The binder covers a largely helical surface of an EthD family reductase, where alanines and prolines form a low, nonpolar patch with a few polar and acidic side chains in and around it.

The target's sequence: MDSFKAISCWSAPRPGEVEEFERHYWEVHVPLAAAIPGTVSLTLTRTDEGLEGAPPSYYRVAETVFESREALAAAMRTPQWAALRADAAVMHERFGVTLANGLGTPRPVELSAGG

The starting binder, an antibody Fv: VH: DVQLQESGPSLVKPSQTLSLTCSVTGDSIKYSLWSWIRKFPGNRLEYMGYVLYDGQTGYNPSLKSRISITRDTSKNQYYLDLNSVTTEDTATYYCANLIKNYWGQGTLVTVSA VL: DIVLTQSPATLSVTPGNSVSLSCRASQSIFTFLHWYQQKSHESPRLLIKAAKTLMSGIPSRFSGSGSGTDFTLSINSVETEDFGMYFCQQNAGEISTFGGGTKLEIK

The two are predicted to dock like this:
């Protein structure tokens, strides 16, 4: 009933490897992520800037919304999930990037009518 | 412009091993998940199994003692071996990547004495 | 093993009429259900993924619904190119399975 969100944050590849990383990401990794059963939405962000002139803390961020916590648990037992995890290991090995994950229940907030 | 092409014998005798090759052009098999699926004469589809990037496999339990799926990334090919075939194994065999929605054209294999 | 039971086995329809095809799973598969069309001498074609998501290039007369154990593929105003076999497929288990198929034929 309640949706459940996975947030995945990738570190930056080495400067000379950005083009090749982006090609692999869009041609290999993203199709695997998009094929995970139970996915309601998948949003991908490349952080081009940091806040207030700082360098960005992450390079590529994926936000995946699942139907429920139970749907995510079921999806994690599928071969599609195994394929996605195997590619995460390839990205680490090939580009030296690291992955940080978090899972949680999103809570919408009613926005103020402001002035 | 990705193509999956099945090749192998069209006729195999009972008790022999059925061996098929899937040749992939336009994409690399060293990524993703690659499958074999077959369609029986009565239009029933059966998922046979898959191979992953790192060589991990998963097989349909009804076939597990007879099936082997392997790959050769240097040739960009993956393979099906099905041991000890019977006439019940007569089917059209497809290679496929269901994640990327790629299908081969299928190859009919008849098992007959 | 997750068993998918499709019904009816054969459905005869006059072009222009609408039809619904059923797929029932032996246990809950959430929305991990996909619909394929297969015409004679062709490879299967993915129509609907995740119970209700229409694939790019598939006519809007096709739609899918359901979750859990009961799923439906609907075709509004059947056209002559729609005749052929229809299969549901699940990917909720360790190994995928297909339903037995529904043959859609001209009445």
């Amino acid at each position: 009933m309640d949706s459940f969100k996975a947030i995945s944050c990738w570190s930056a590849p080495r400067p000379g490897e950005v083009e090749e990383f982006e090609r692999h990401y869009w041609e290999v990794h993203v199709p695997l992520a998009a094929a995970i059963p139970g996915t309601v939405s998948l949003t991908l962000t490349r952080t081009d800037e940091g806040l207030e002139g700082a360098p960005p803390s992450y390079y590529r961020v994926a936000e995946t919304v699942f139907e429920s916590r139970e749907a995510l648990a079921a999806a994690m037992r599928t071969p599609q999930w195994a394929a996605l995890r195997a590619d995460a290991a390839v990205m680490h090995e090939r580009f030296g990037v690291t992955l940080a994950n978090g899972l949680g229940t999103p809570r919408p907030v009613e926005l103020s009518a402001g002035g | 412009d990705v193509q999956l092409q099945e090749s192998g014998p069209s006729l195999v005798k009972p008790s022999q091993t059925l061996s098929l090759t899937c040749s992939v052009t336009g994409d690399s098999i060293k990524y993703s998940l690659w499958s074999w699926i077959r369609k029986f004469p009565g239009n029933r589809l059966e998922y046979m199994g898959y191979v992953l990037y790192d060589g991990q496999t998963g097989y349909n339990p009804s076939l597990k003692s007879r099936i082997s799926i392997t790959r050769d990334t240097s040739k960009n090919q993956y393979y099906l071996d099905l041991n000890s075939v019977t006439t019940e194994d007569t089917a059209t065999y497809y290679c496929a990547n269901l994640i990327k929605n790629y299908w081969g054209q299928g190859t009919l294999v008849t098992v007959s004495a | 093993d997750i068993v998918l039971t499709q019904s009816p086995a054969t459905l005869s329809v006059t072009p222009g009429n609408s039809v619904s095809l059923s797929c029932r799973a032996s246990q809950s598969i959430f929305t991990f259900l996909h619909w394929y069309q297969q015409k004679s001498h062709e490879s299967p074609r993915l129509l609907i993924k995740a119970a209700k998501t229409l694939m790019s290039g598939i006519p809007s007369r096709f739609s899918g619904s359901g979750s859990g154990t009961d799923f439906t593929l609907s075709i509004n105003s059947v056209e002559t190119e729609d005749f052929g076999m229809y299969f549901c497929q699940q990917n909720a288990g360790e190994i995928s399975t297909f339903g037995g198929g529904t043959k859609l034929e001209i009445k």

Binder residues are marked HC (heavy chain) or LC (light chain) and numbered sequentially along each chain; unmarked residues belong to the target. All structures, and the effect of every change, are computed predictions rather than measurements.

What does HC L52R do, replacing a CDR-H2 leucine that rests on Ala82 and Ala83? Predicted binding is far weaker, and no reliable pose emerges. A long, charged side chain probably suits these small nonpolar residues poorly.

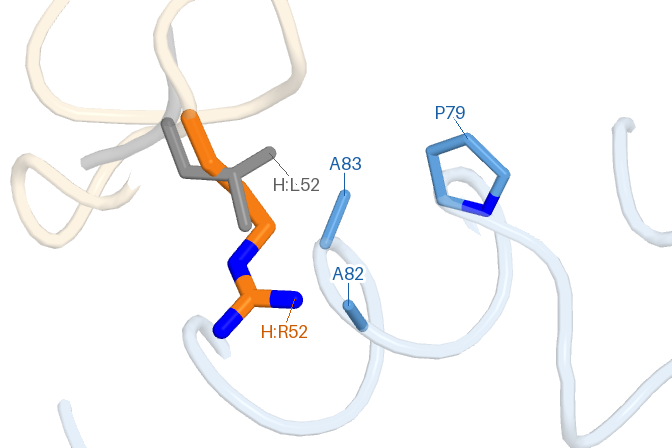
HC L52R overlaid on the earlier pose, with the old side chain gray, the new one orange, and target Pro79, Ala82 and Ala83 blue. Only one of the repeated predictions is pictured each time, with dashes for its possible hydrogen bonds; the text goes by what most predictions agree on, which may be fewer bonds.

What about HC Y50F, which takes the hydroxyl off a ring lying against Pro79? Predicted binding is stronger, making this the reference, the best design so far and the base for the next change. The ring stays on Pro79, while HC Tyr53 gains a hydrogen bond to Asp87, so the benefit may be indirect.

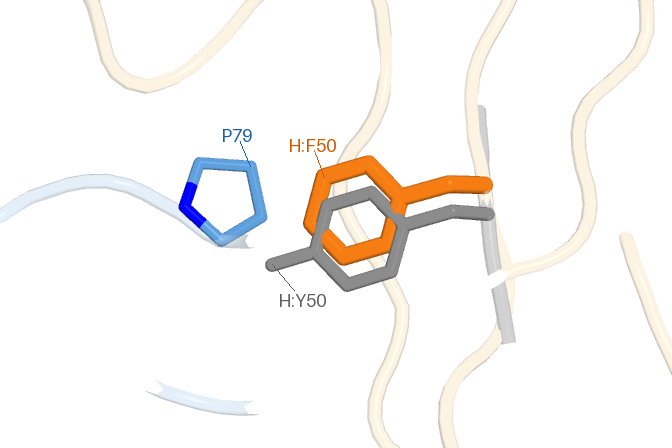
HC Y50F beside target Pro79.

How does HC K100L fare, where the CDR-H3 lysine only grazes Glu27? Binding is predicted to be much weaker. The leucine hardly reaches Pro31, and HC Tyr53 loses Asp87. The positive charge may have been useful near the acidic Glu27.

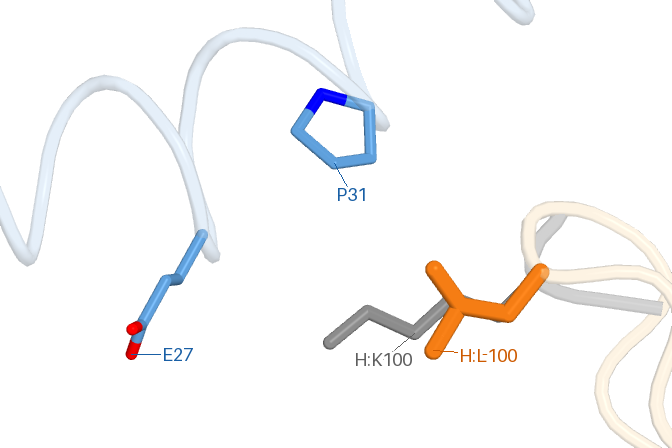
HC K100L with target Glu27 and Pro31.

What if HC I99L, at an isoleucine against Leu32, Ala35 and Gln80, joins LC G93I, at a glycine skimming Thr78 and Pro79? Predicted binding weakens sharply, leaving no dependable pose. Either new shape could crowd the interface, but this trial cannot separate them.

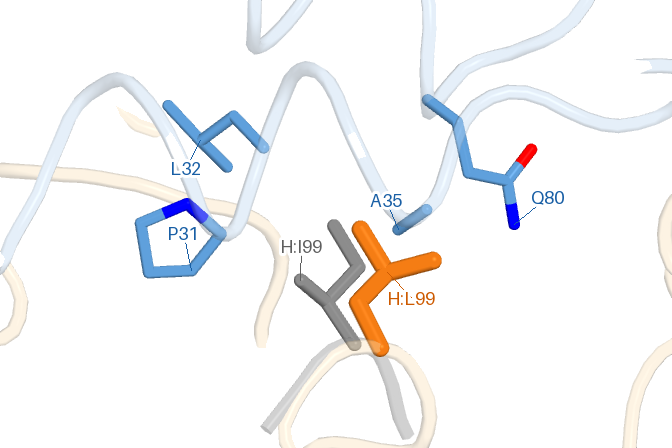
HC I99L overlaid on the earlier pose, with target Pro31, Leu32, Ala35 and Gln80.

HC Ser32 brushes Leu32, LC Met55 has no steady contact, and LC Asn91 sits on Pro37; what follows from HC S32T, LC M55E and LC N91A? Together they give weaker predicted binding. The threonine settles on Leu32, the glutamate makes no lasting contact, and the alanine only skims Pro37, Thr78 and Gln80. Looser packing at Pro37 is one possible cause.

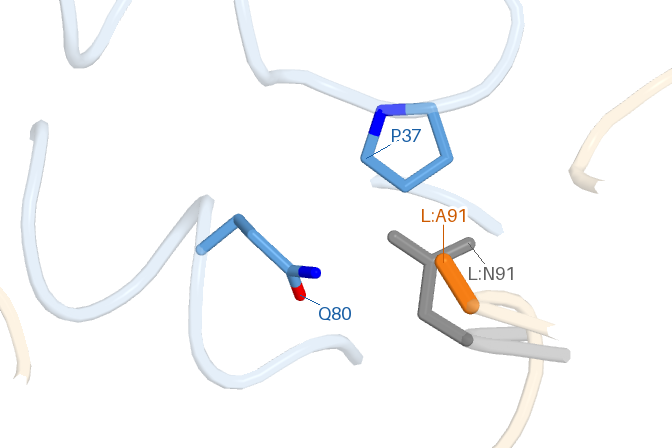
LC N91A with target Pro37 and Gln80.

How do HC L33F and LC N91F do, putting rings where leucine meets Pro79 and asparagine meets Pro37? Predicted binding is weaker. Both proline contacts survive and HC Phe33 adds Gln80, but HC Tyr53 loses Asp87 and HC Ile99 loses Leu32. The added bulk may unsettle other loops.

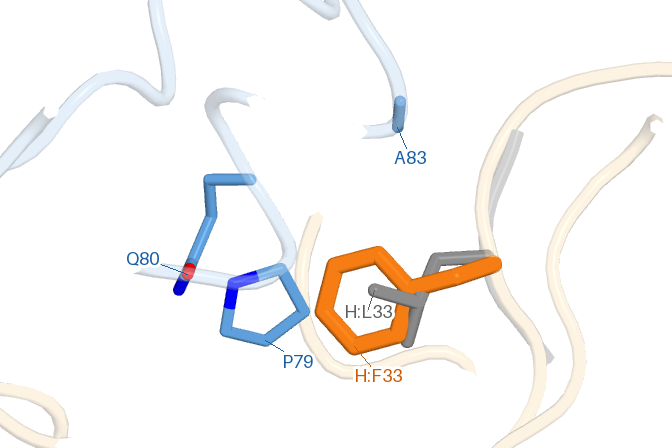
HC L33F with target Pro79, Gln80 and Ala83.

And LC N91D alone, at that same asparagine on Pro37? The prediction is for far weaker binding. The aspartate keeps Pro37 and even hydrogen-bonds to Gln80, though the bond from HC Tyr53 to Asp87 disappears. Since the shape hardly changes, the cost of partly burying a charge is a likely reason.

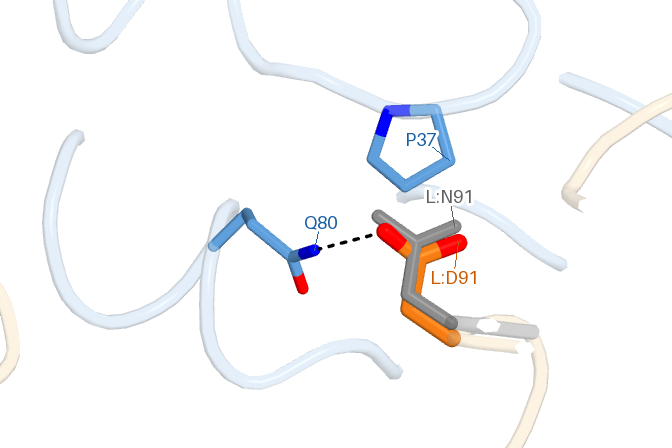
LC N91D with target Pro37 and Gln80.

What happens with HC S32D, at the CDR-H1 serine that lightly touches Leu32? Predicted binding becomes much weaker, and the binder cannot be placed with confidence. A carboxylate may be hard to accommodate beside that leucine.

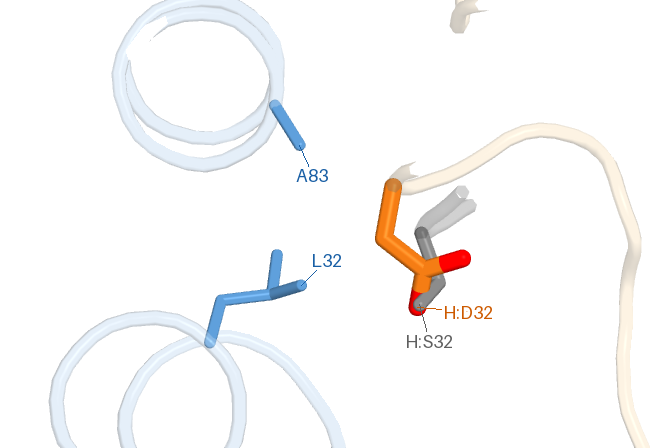
HC S32D with target Leu32 and Ala83.

What comes of LC G93Y, at the CDR-L3 glycine just within reach of Thr78 and Pro79? Weaker binding is predicted. The tyrosine finds no steady partner, and HC Tyr53 parts from Asp87. The loop may depend on glycine's small size or flexibility.

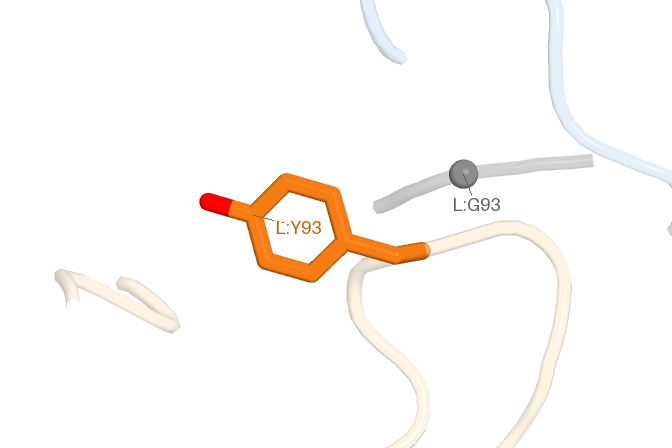
LC G93Y, with no target residue close enough to draw.

HC Leu52 now grazes Pro79, Ala82 and Ala83, while LC Phe32 covers Pro37, Gly38, Ala71, Ala74 and Ala75; what do HC L52P and LC F32R do? They make predicted binding far weaker. The pose shifts, the proline has no stable contact, and the arginine hydrogen-bonds to Thr39 and the backbone of Ala34 and Ile36. Those bonds may be a poor trade for the ring's broad packing, though proline could also distort CDR-H2.

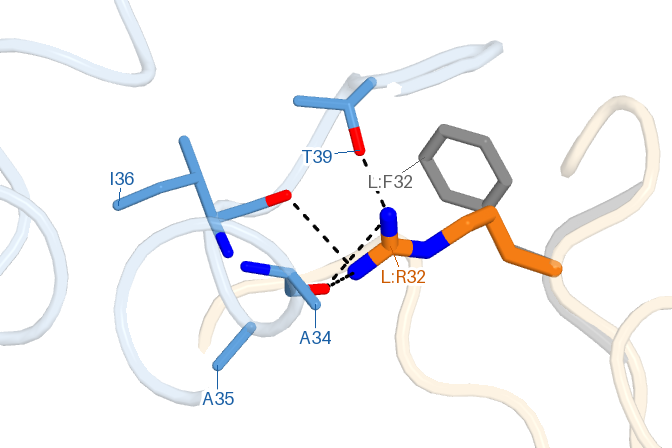
LC F32R with target Ala34, Ala35, Ile36 and Thr39, the old binder overlaid on the new pose.

HC Tyr53 contacts Leu32, Ala86 and Val90 and hydrogen-bonds to Asp87, while HC Ile99 meets Leu32, Ala35 and Gln80; how do HC Y53L and HC I99D fare? Predicted binding strengthens, and both enter the reference. The leucine lies against Ala83, Ala86 and Asp87. The aspartate keeps Ala35 and Gln80 and hydrogen-bonds to the latter, while HC Asp54 gains Ala86. The new bond or a better-seated CDR-H2 could be responsible.

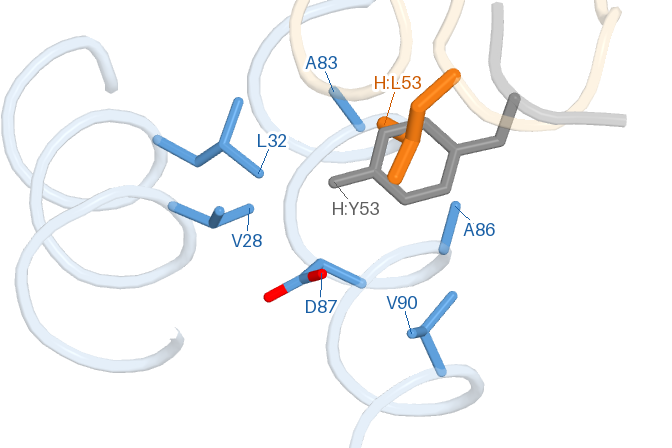
HC Y53L with target Leu32, Ala83, Ala86, Asp87 and Val90.

What about HC F50Y, HC L53N and HC D54N, where phenylalanine touches Pro79, leucine spans Ala83, Ala86 and Asp87, and aspartate meets Ala86? Binding is predicted to be stronger, and this becomes the reference. The restored tyrosine keeps Pro79, HC Asn53 hydrogen-bonds to the backbone of Ala83, and HC Asn54 stays on Ala86. That bond may help, as may removing a negative charge near Asp87, but no change is tested alone.

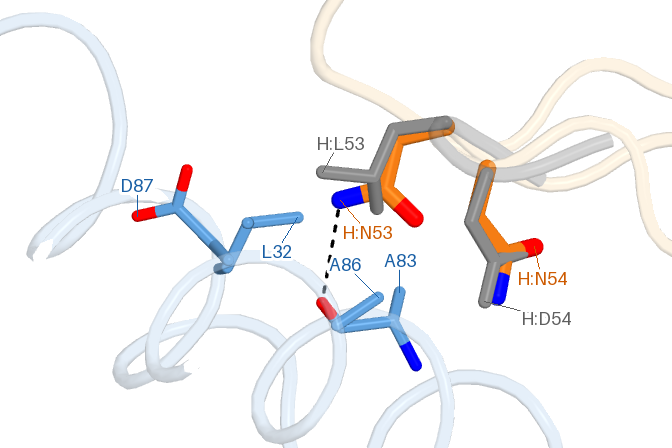
HC L53N and HC D54N with target Leu32, Ala83, Ala86 and Asp87.

What does HC Y31W do, enlarging a ring that rests on Val28? Predicted binding is about the same, so the reference stands. Tryptophan keeps Val28 and adds His24, apparently an edge contact of little value.

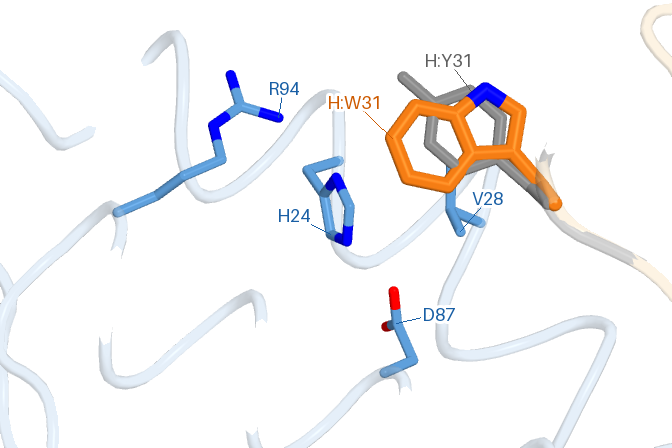
HC Y31W with target His24, Val28, Asp87 and Arg94.

And LC F30W, at a CDR-L1 ring lying along Glu67, Glu70, Ala71 and Ala74? Predicted binding hardly moves, and the change is not kept. Tryptophan touches the same residues, suggesting that phenylalanine already covers the available surface.

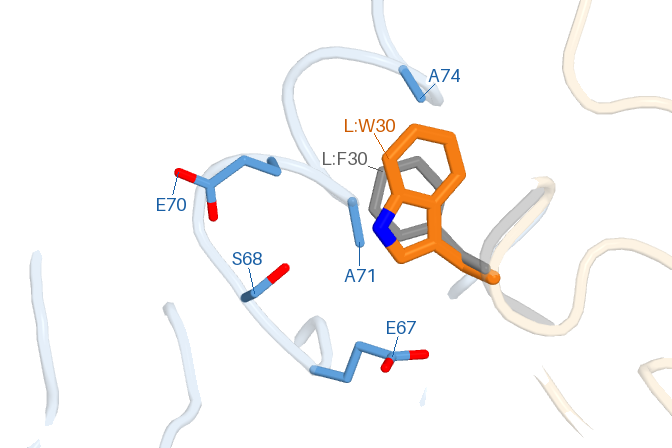
LC F30W with target Glu67, Ser68, Glu70, Ala71 and Ala74.

How do HC L33I and HC N54K fare, at the leucine on Pro79 and the asparagine on Ala86? They leave predicted binding roughly level, and the reference is unchanged. Isoleucine holds Pro79 and adds Gln80, while lysine merely brushes Ala86, Ala89, Val90 and Glu93. Both may be tolerated, or their effects may cancel.

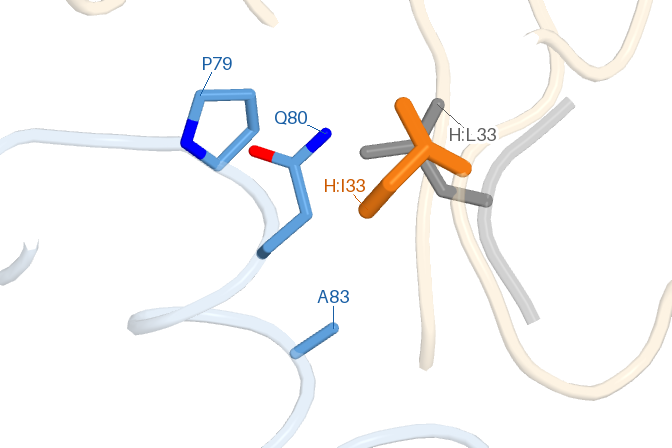
HC L33I with target Pro79, Gln80 and Ala83.

What if HC Y31R, HC L52F and LC N91L replace the tyrosine on Val28, the leucine on Pro79 and Ala82, and the asparagine on Pro37? Far weaker binding is predicted. With no trustworthy pose, there are no contacts to show which change is responsible.

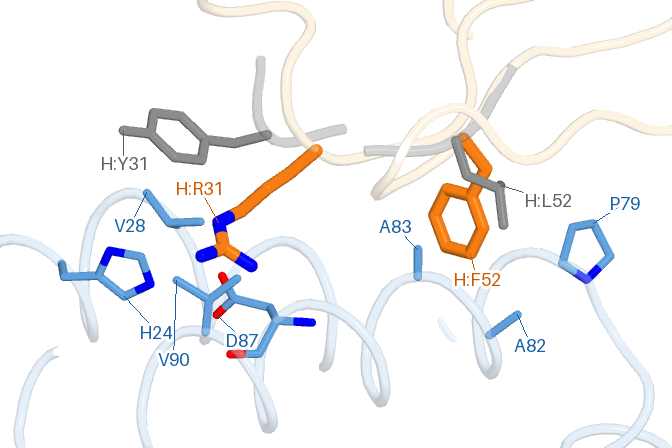
HC L52F and HC Y31R overlaid on the earlier pose, with target residues including His24, Val28, Pro79 and Ala82.

What results from HC Y50M and HC L52T, when both old side chains touch Pro79 and the leucine also meets Ala82? Predicted binding is weaker. Methionine keeps Pro79, but threonine makes no steady contact, so reduced nonpolar cover of this helix is a plausible cause.

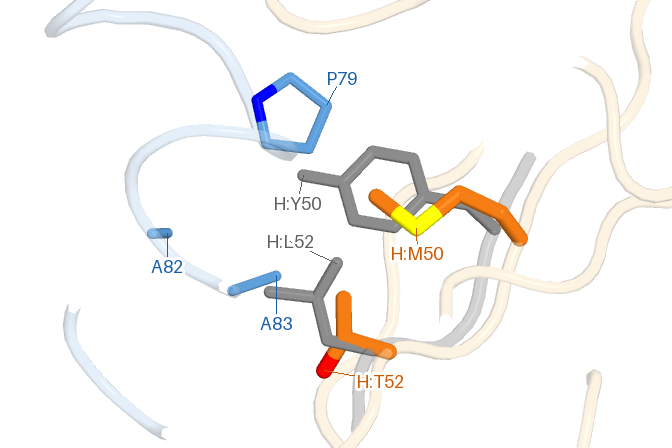
HC L52T and HC Y50M with target Pro79, Ala82 and Ala83.

The best design overall carries HC Y53N, HC D54N and HC I99D, with HC Tyr50 restored and the light chain unchanged. Its interface is modelled with confidence, and its predicted binding is far stronger than the starting binder's.

Its sequence: VH: DVQLQESGPSLVKPSQTLSLTCSVTGDSIKYSLWSWIRKFPGNRLEYMGYVLNNGQTGYNPSLKSRISITRDTSKNQYYLDLNSVTTEDTATYYCANLDKNYWGQGTLVTVSA VL: DIVLTQSPATLSVTPGNSVSLSCRASQSIFTFLHWYQQKSHESPRLLIKAAKTLMSGIPSRFSGSGSGTDFTLSINSVETEDFGMYFCQQNAGEISTFGGGTKLEIK

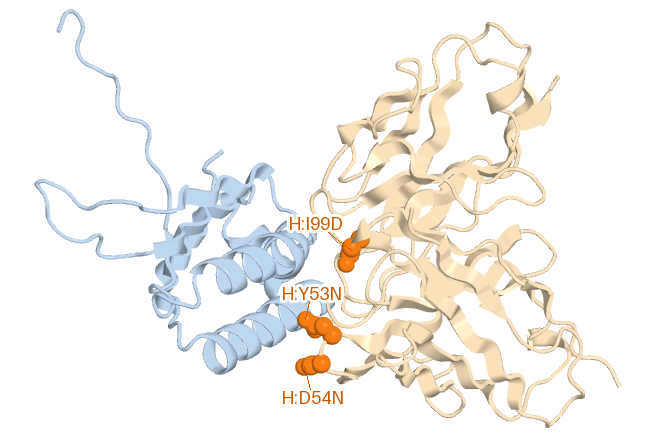
The whole final complex, with the target pale blue, the binder pale orange, and side chains that differ from the start as orange spheres.

What, then, does this target want from a binder? The predictions favor nonpolar cover for its prolines and alanines: HC Leu33, an aromatic ring at HC 50 and HC Leu52 around Pro79 and Ala82, with rings at LC 30 and LC 32 spanning Pro37, Gly38 and the helix from Glu70 to Ala75. Alongside these, they favor compact polar residues: HC Asp99 bonded to Gln80, HC Asn53 bonded to the Ala83 backbone, and HC Asn54 on Ala86, although these three arrive only in combinations.

They also favor keeping LC Asn91, LC Gly93 and HC Lys100, and avoiding aspartate at HC 32 or LC 91 and arginine at HC 52. Every variant that replaces HC Leu52 or LC Asn91 has weaker predicted binding, though most carry other changes too. Larger rings at HC 31 and LC 30 bring no clear gain. Nor is a new hydrogen bond enough in itself: aspartate reaches Gln80 from either HC 99 or LC 91, yet only the former belongs to a design predicted to bind more strongly.